# Redesigning an antibody Fv against YhbY

The target was the ribosome assembly RNA-binding protein YhbY from a Porticoccaceae bacterium.

Target sequence: MCTNNISKKYLRSLGHKLKPIVFISKNGLSENIKTEIVDAIERHELIKIKIASNCRVEKSRLSKQICEENNAKLIQEIGSIILIFRSSHNPNPKLSNLLRMRDKT

Starting Fv, numbered sequentially along each chain: VH: EVQLVESGGGLVQPGGSLRLSCAASEITLSDYRMRWVRQAPGKGLEWVSDIFGGGYTLYADSVKGRFSISRDNSKNTMYLQMSDLRAEDTAVYYCARIVYKRGYAMDVWGQGTTVTVSS VL: DIQMTQSPASLSASVGDRVTISCQASQDVGGELNWYQHKPGRAPKLLIFDADKLHTGVPSRFSGSGSGTHFTLTISSLQPEDIATYYCLQDSIGSVTFGGGTKVEIK

Predicted starting complex, target first:
Amino acid sequence: MCTNNISKKYLRSLGHKLKPIVFISKNGLSENIKTEIVDAIERHELIKIKIASNCRVEKSRLSKQICEENNAKLIQEIGSIILIFRSSHNPNPKLSNLLRMRDKT
Amino acid sequence: EVQLVESGGGLVQPGGSLRLSCAASEITLSDYRMRWVRQAPGKGLEWVSDIFGGGYTLYADSVKGRFSISRDNSKNTMYLQMSDLRAEDTAVYYCARIVYKRGYAMDVWGQGTTVTVSS
Amino acid sequence: DIQMTQSPASLSASVGDRVTISCQASQDVGGELNWYQHKPGRAPKLLIFDADKLHTGVPSRFSGSGSGTHFTLTISSLQPEDIATYYCLQDSIGSVTFGGGTKVEIK
Repeated sequence: MCTNNISKKYLRSLGHKLKPIVFISKNGLSENIKTEIVDAIERHELIKIKIASNCRVEKSRLSKQICEENNAKLIQEIGSIILIFRSSHNPNPKLSNLLRMRDKT
Repeated sequence: EVQLVESGGGLVQPGGSLRLSCAASEITLSDYRMRWVRQAPGKGLEWVSDIFGGGYTLYADSVKGRFSISRDNSKNTMYLQMSDLRAEDTAVYYCARIVYKRGYAMDVWGQGTTVTVSS
Repeated sequence: DIQMTQSPASLSASVGDRVTISCQASQDVGGELNWYQHKPGRAPKLLIFDADKLHTGVPSRFSGSGSGTHFTLTISSLQPEDIATYYCLQDSIGSVTFGGGTKVEIK
């Protein structure tokens, strides 16, 4: 399957139906939270993360760090929520938010 | 062997308060998403609240504003502070560990502690 | 919020029978559905995660299937120790919902 041509516009349209699955507190990225993000993005490929910070500079910094550490694309930012994407090595069609929604285009 | 042990249940009047405890052994609680689930007499299982490893909390609508989940990492113990208790809060309360790699399933449960709200 | 409708509410079957329990979600949950067994006086026990994956130590007579909105738990050959109430669970953050349960009894 060719995945290199997946547009941000298409990924945003899929993301509208998603709720955040990872929640980052004011304490930032603990090792447990980093593990949770690694697991979530591998399982679902397209995920929302809620960053509980009142500081826009800190939120932007965490968003960049998350994407860089996970080799993920930032698809959208909506208030305290970011939508990120990374193709998984062996995606499960029942769990991947990309694969399970592709037939509905 | 990983174990979760609930305590703090009992008989309380409507409008009263209780604090439930969930003590963990052989795991560090802050490494996991933890959950309270309850079962009222003759009813099914009902989600109550979650606390994430990073400290973020979620509540069922039925308890929001009345219950508060928390964790004391130095005691490796999770708490459920229950306030403004009502008859419908009568239940066995279980704590459980959530495992991310197994579909966010609850792979370890406590034995439960009973809360009875009665005048 | 996602509603989970589980059927039947109870059933009675003989040892060796094939038993099927259904769970219907009001919205598409993909494969994010788990099954639990709850025996009176004991803690609930995980059986199936991610709709169709067997948890470690669970007998192979248990299986799960489905995706989207319709899911099943199957016991291929009912045993006396399988007397319990069975619950499906979906976990959508902020909306964690169990099915109403299916009580399984031996005739």

All structures and outcomes here were predicted computationally, and none was tested experimentally.

## Design 1

VH Tyr100 to Met was paired with VL Ile93 to Ser. The tyrosine had hydrogen-bonded to target Glu36 and rested against Glu36 and Asp39, while the isoleucine lay on target Ile21 and Phe23.

The modelled interface improved, and this design became the parent sequence. Met100 contacted target Glu36, Asp39 and Ala40, whereas Ser93 only grazed target Lys19, and VL Asp28 lost its salt bridge to target Lys104. Flexible methionine may fit this helix better, though neither substitution was tested alone.

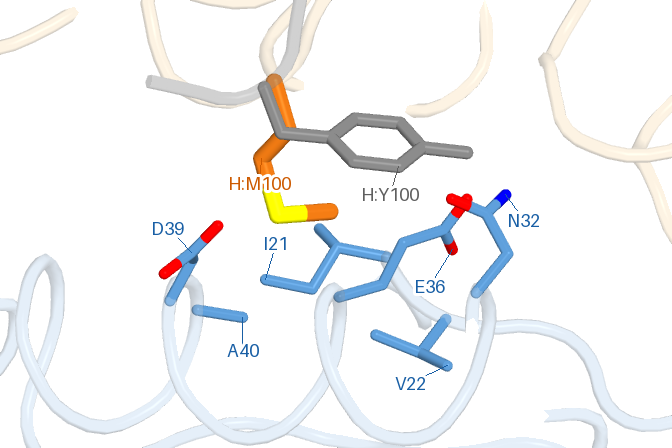
VH Tyr100 (gray) to Met (orange), with target residues including Glu36, Asp39 and Ala40 in blue. These views use one predicted model apiece and draw its polar contacts as dashes; the text goes by what most predictions agree on, which may be fewer bonds.

## Design 2

Next came VH Tyr56 to Phe and VL Gly31 to Lys. Tyr56 had leaned on target Phe23 and Lys50, and Gly31 shared a backbone hydrogen bond with target Lys94.

The modelled interface deteriorated sharply, with no reliable binding arrangement. A side chain at VL 31 might obstruct the close backbone approach, although Tyr56's missing hydroxyl could also matter.

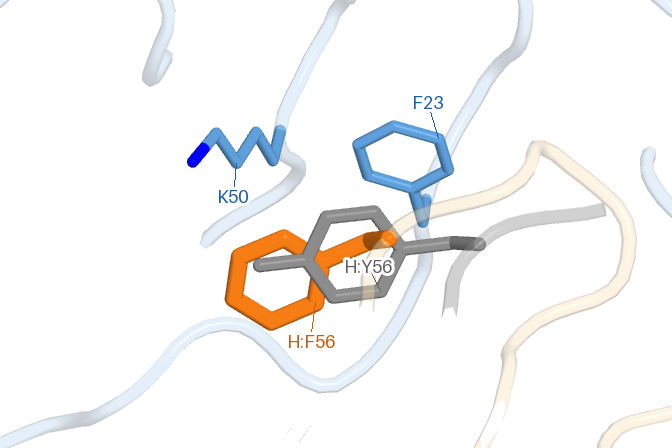
VH Tyr56 to Phe, beside target Phe23 and Lys50.

## Design 3

This design combined VH Phe52 to Val and VH Met100 to Glu. Phe52 had sat against target Phe23, and Met100 against target Glu36, Asp39 and Ala40.

The modelled interface deteriorated. Val52 only brushed target Phe23, Ile33 and Glu36, and Glu100 placed its negative charge beside target Glu36. Lost aromatic packing and charge repulsion probably outweighed new contacts elsewhere.

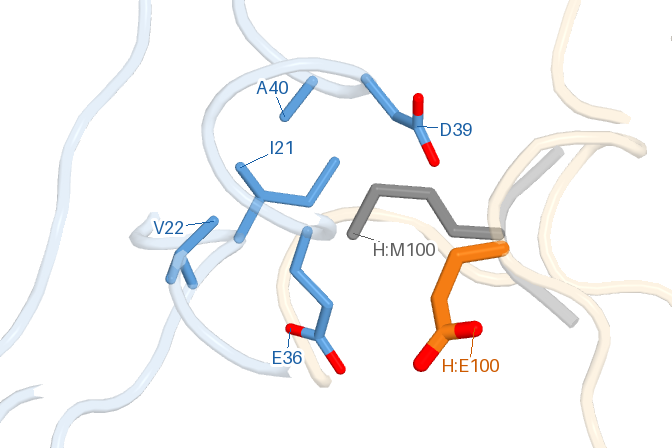
VH Met100 to Glu, near target Glu36, Asp39 and Ala40.

## Design 4

VH Tyr56 to Leu changed the residue on target Phe23 and Lys50, and VH Met100 to Gly changed the one on target Glu36, Asp39 and Ala40.

A steep deterioration of the modelled interface followed, leaving the Fv's placement uncertain. Removing an aromatic ring at one patch and an entire side chain at another likely cost too much packing.

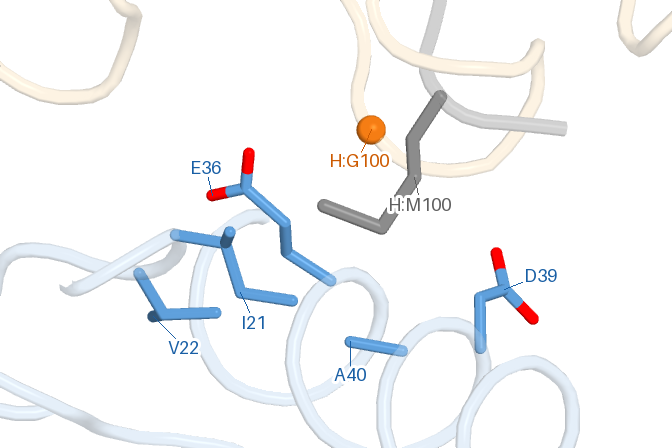
VH Met100 to Gly, with target Glu36, Asp39 and Ala40.

## Design 5

The substitutions were VH Tyr32 to Phe and VL Asp28 to Thr. Tyr32 had skimmed target Asn32, and Asp28 now formed a salt bridge with target Arg100.

The modelled interface deteriorated. Phe32 found no stable contact, Thr28 just reached target Arg100 and Lys104, and VL Glu32 stopped packing against target His44. Losing an acid beside basic residues is a plausible cause.

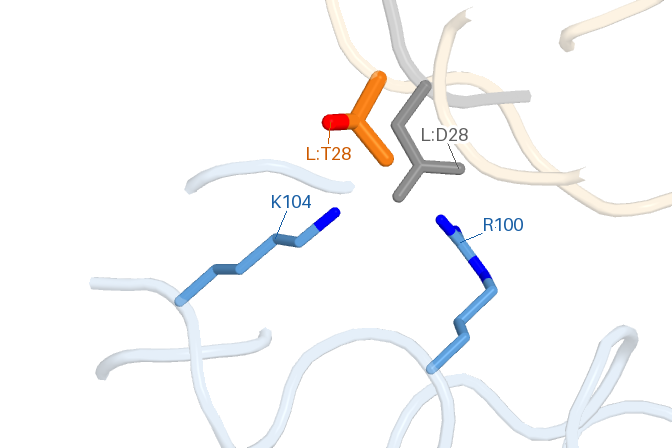
VL Asp28 to Thr, near target Arg100 and Lys104.

## Design 6

VH Tyr56 to Asn accompanied VL Asp50 to Ser. Tyr56 had covered target Phe23 and Lys50, while Asp50 formed a salt bridge with target Arg43 and touched Leu95.

Here the modelled interface deteriorated badly, and no dependable complex emerged. Small neutral side chains can supply neither a broad ring nor a countercharge, so either loss could be responsible.

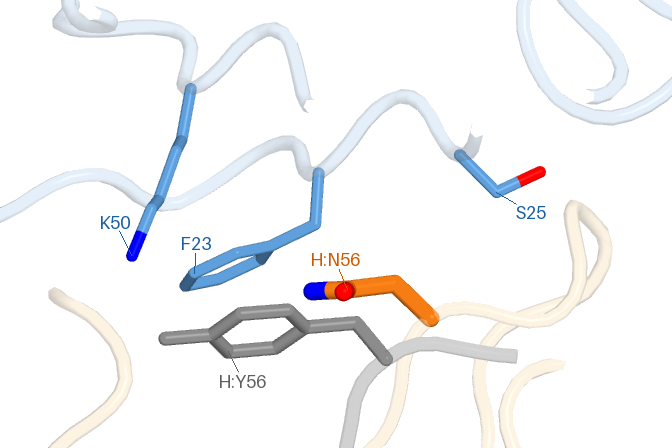
VH Tyr56 to Asn, with target Phe23, Ser25 and Lys50.

## Design 7

VL Gly30 to Lys was tried with VL Asp50 to Thr. The glycine had lain at the edge of target Lys94 and Arg100, and the aspartate paired with target Arg43.

The modelled interface deteriorated severely, without a trustworthy orientation. Both substitutions made VL more positive opposite a basic surface, and a side chain at VL 30 may also have crowded the loop.

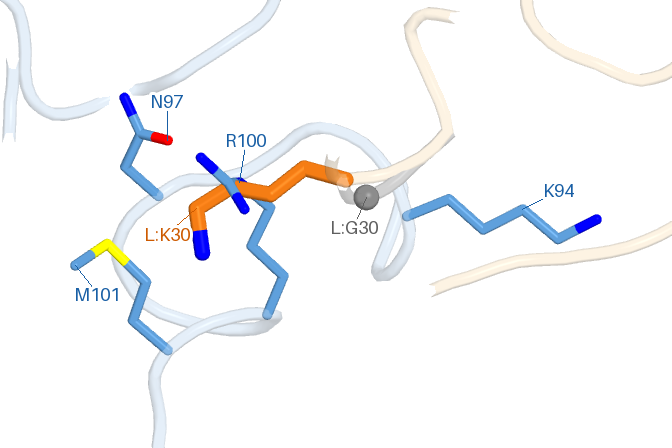
VL Gly30 to Lys, laid onto the parent's pose near target Lys94 and Arg100.

## Design 8

VH Met100 to Tyr restored the starting residue against target Glu36 and Asp39. It came with VH Tyr104 to Val, at a position lightly touching target Ile21, Arg43 and His44.

The modelled interface deteriorated. Tyr100 kept Glu36 and Asp39 but missed target Ala40, and Val104 made no lasting contact. VL Ser93 gained a hydrogen bond to the target Pro20 backbone, apparently too little to offset the reduced packing.

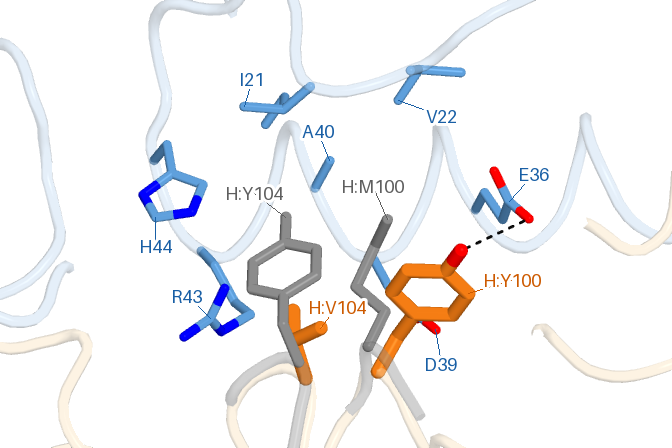
VH Met100 to Tyr and VH Tyr104 to Val, with target Ile21, Glu36, Asp39 and Arg43.

## Design 9

VH Tyr56 to Trp enlarged the ring on target Phe23 and Lys50. VL Asp52 to Asn neutralized a residue salt-bridged to target Lys94.

The result was a deterioration of the modelled interface. Trp56 retained both neighbours, but Asn52 scarcely reached Lys94, and VL Gly66 lost its backbone hydrogen bond to that lysine. This looser hold may explain the decline, despite VL Asp28 regaining its salt bridge to target Lys104.

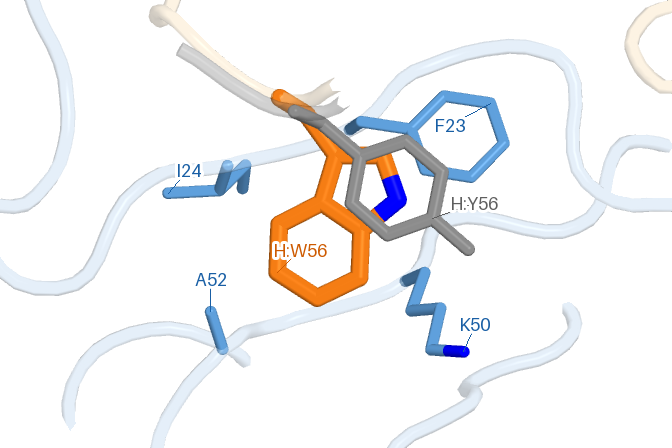
VH Tyr56 to Trp, beside target Phe23 and Lys50.

## Design 10

This design carried VH Asp31 to Asn and VL Asp50 to Glu. Asp31 had nestled against target Asn32 with a backbone hydrogen bond, and Asp50 contacted target Arg43 and Leu95.

The modelled interface deteriorated. Asn31 made only glancing contact with target Asn32, while Glu50 kept the Arg43 salt bridge but left Leu95. Preserving that charge may be why the complex held together here, unlike with serine or threonine at VL 50.

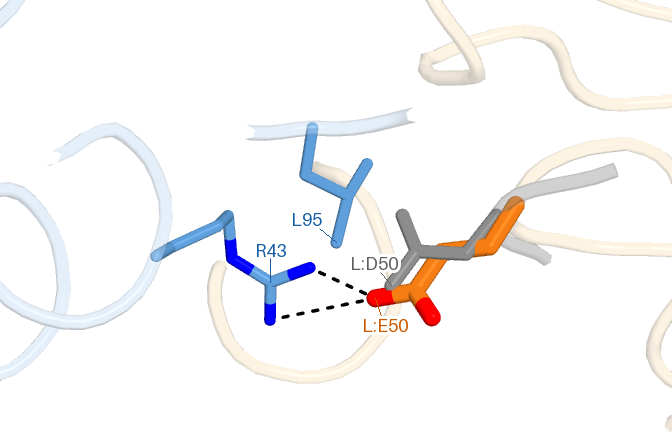
VL Asp50 to Glu, with target Arg43 and Leu95.

## Design 11

VH Tyr56 to Ile replaced the ring against target Phe23 and Lys50. VL Gly30 to Glu added an acid where glycine had grazed target Lys94 and Arg100.

The modelled interface deteriorated heavily, and the Fv had no convincing placement. Designs with either charge at VL 30 had now fared poorly, hinting at a need for glycine's small size or flexibility, though each included another substitution.

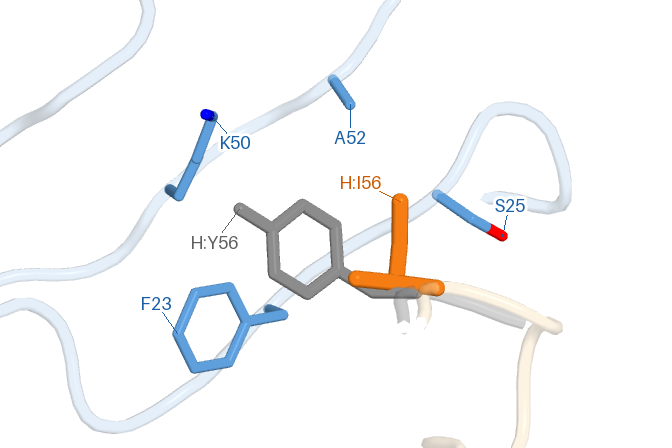
VH Tyr56 to Ile, laid onto the parent's pose near target Phe23 and Lys50.

## Design 12

VL Gly31 to Leu was combined with VL Ser93 to Asp. Gly31 had bonded backbone to backbone with target Lys94, and Ser93 brushed target Lys19.

Deterioration of the modelled interface was severe, with no credible docking. Asp93 should complement a lysine, so suspicion falls on VL 31, where leucine, like lysine earlier, may block the backbone contact.

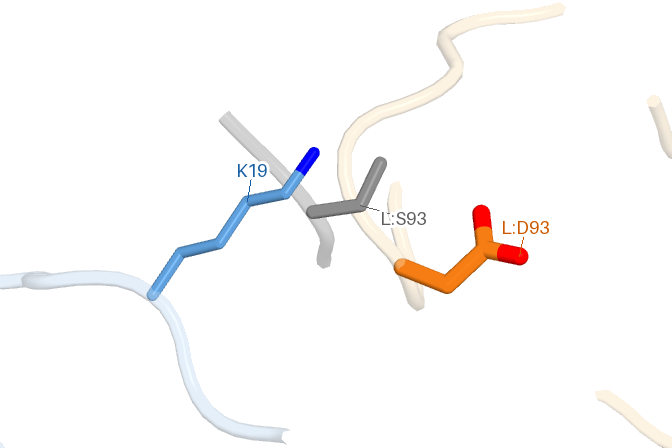
VL Ser93 to Asp, near target Lys19.

## Design 13

VH Asp31 to Lys was paired with VH Tyr56 to Ile. The old residues had contacted target Asn32 and the target Phe23–Lys50 patch, respectively.

The modelled interface deteriorated. Lys31 still touched Asn32 but without the backbone hydrogen bond, and Ile56 lay on target Phe23 and Ser25 rather than Lys50. Either loss could have contributed. Since Ile56 allowed a defined complex here, VL Glu30 probably had a part in design 11's larger decline.

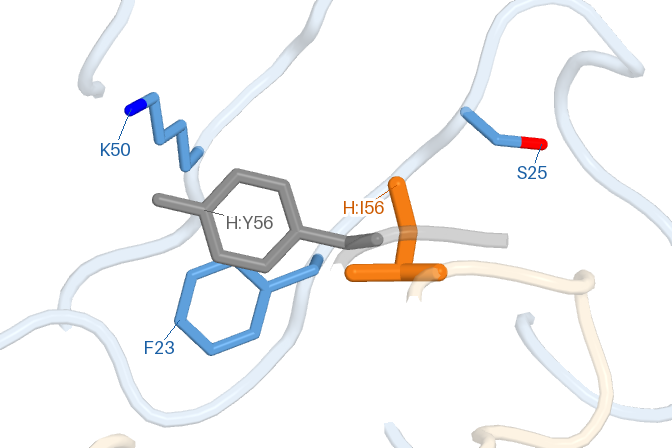
VH Tyr56 to Ile, with target Phe23, Ser25 and Lys50.

## Design 14

The substitutions were VH Ile98 to Gly and VL Val29 to Ile. Ile98 had no persistent target contact, and Val29 only skimmed target Arg100.

The modelled interface improved, making this the new parent sequence. Direct contacts do not explain why, as neither position gained any. Elsewhere, VH Met100 and Lys101 made backbone hydrogen bonds to target Arg43, while VL Glu32 lost its hydrogen bond and packing with target His44. Glycine may have let CDR-H3 settle differently.

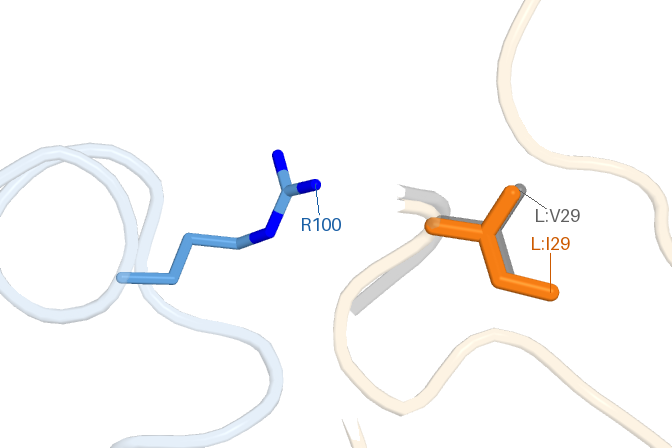
VL Val29 to Ile, beside target Arg100.

## Design 15

VL Glu32 to Arg came with VL Asp50 to Tyr. Glu32 had lightly touched target His44 and Leu95, while Asp50 held target Arg43 and contacted Leu95.

The modelled interface deteriorated greatly, and the Fv docked differently. Neither new residue kept a consistent target contact. Removing both acids and adding a positive charge likely spoiled the match to this basic region.

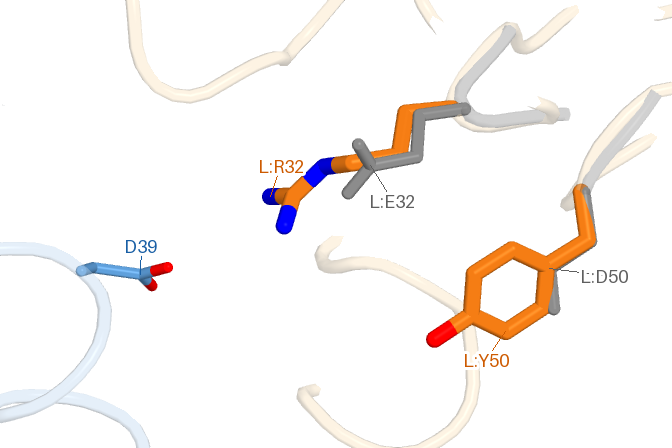
VL Asp50 to Tyr and VL Glu32 to Arg, with the parent laid onto the new pose and target Asp39 drawn.

## Design 16

VH Tyr32 to Asn was tested with VH Arg102 to Leu. Tyr32 by now had no regular target contact, and Arg102 grazed target Arg43.

The modelled interface improved, and both substitutions entered the parent sequence. VH Asn32 only brushed target Asn32, as Leu102 did target Arg43. However, VH Asp31 and VL Ile29 gained backbone hydrogen bonds to target Asn32 and Arg100, respectively, and VH Tyr104 settled against target Glu36. Relief of repulsion between the arginines may have helped.

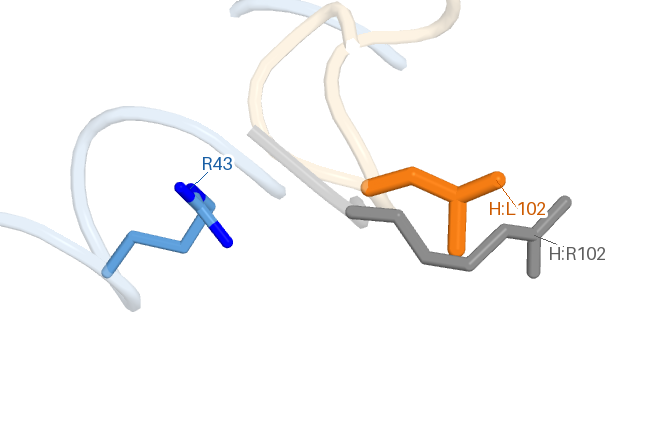
VH Arg102 to Leu, near target Arg43.

## Design 17

VH Tyr104 to Arg joined VL Asp50 to Asn. Tyr104 had hydrogen-bonded to target Glu36 and the target Ile21 backbone, and Asp50 contacted target Arg43 and Leu95.

The modelled interface deteriorated drastically, leaving no reliable arrangement. Asparagine resembles aspartate but cannot form its salt bridge, and arginine may not reproduce the tyrosine's bridging geometry.

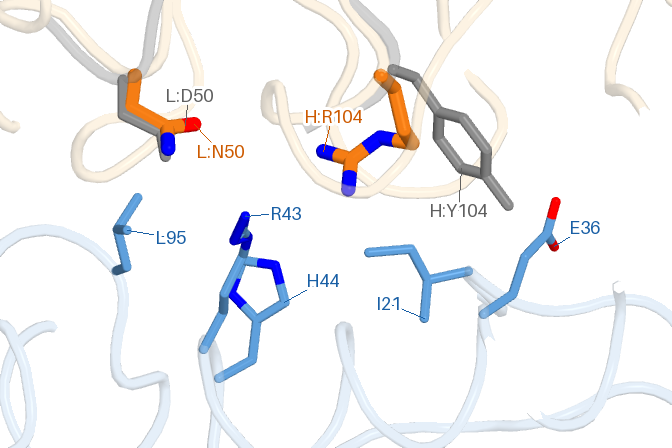
VH Tyr104 to Arg and VL Asp50 to Asn, with target Ile21, Glu36, Arg43 and Leu95.

## What this target wants from a binder

Design 16 was the best overall, with a confidently modelled interface greatly improved over the start. It carried VH Asn32, Gly98, Met100 and Leu102, plus VL Ile29 and Ser93.

Its sequence: VH: EVQLVESGGGLVQPGGSLRLSCAASEITLSDNRMRWVRQAPGKGLEWVSDIFGGGYTLYADSVKGRFSISRDNSKNTMYLQMSDLRAEDTAVYYCARGVMKLGYAMDVWGQGTTVTVSS VL: DIQMTQSPASLSASVGDRVTISCQASQDIGGELNWYQHKPGRAPKLLIFDADKLHTGVPSRFSGSGSGTHFTLTISSLQPEDIATYYCLQDSSGSVTFGGGTKVEIK

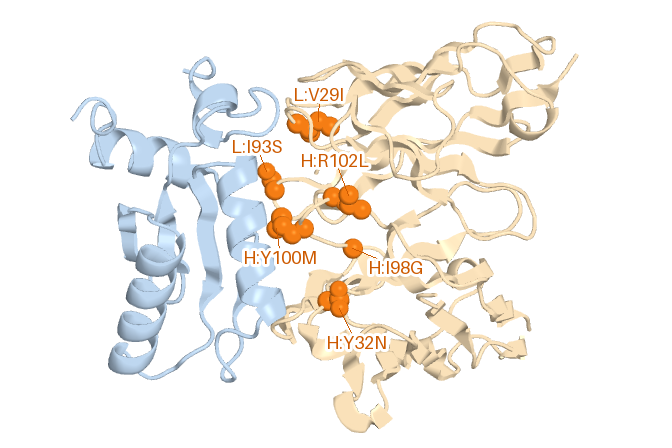
The final complex, with the target pale blue, the binder pale orange and the substituted side chains as orange spheres.

Because substitutions came in pairs, individual preferences remain inferences. On VH, the predictions favor aromatic Phe52 and Tyr56 against target Phe23, and Asp31 beside target Ser30 and Asn32. They favor flexible, uncharged Met100 across target Ile21, Glu36, Asp39, Ala40 and Arg43, with VH Lys101 against Asp39 and VH Tyr104 linking Glu36 to the Ile21 backbone.

On VL, they favor acids facing basic residues: Asp50 with target Arg43, Asp52 with target Lys94, Glu32 with target Arg100, and Asp28 near target Lys104. Glycines at VL 30 and 31 appear to allow a close approach to target Lys94, which the VL framework also contacts through Gly66 and Ser67.

The predictions argue against neutralizing those acids, enlarging VL 30 or 31, or shrinking the VH aromatics. They also disfavor like charges at close range, such as an acid at VH 100 beside target Glu36 and possibly an arginine at VH 102 beside target Arg43.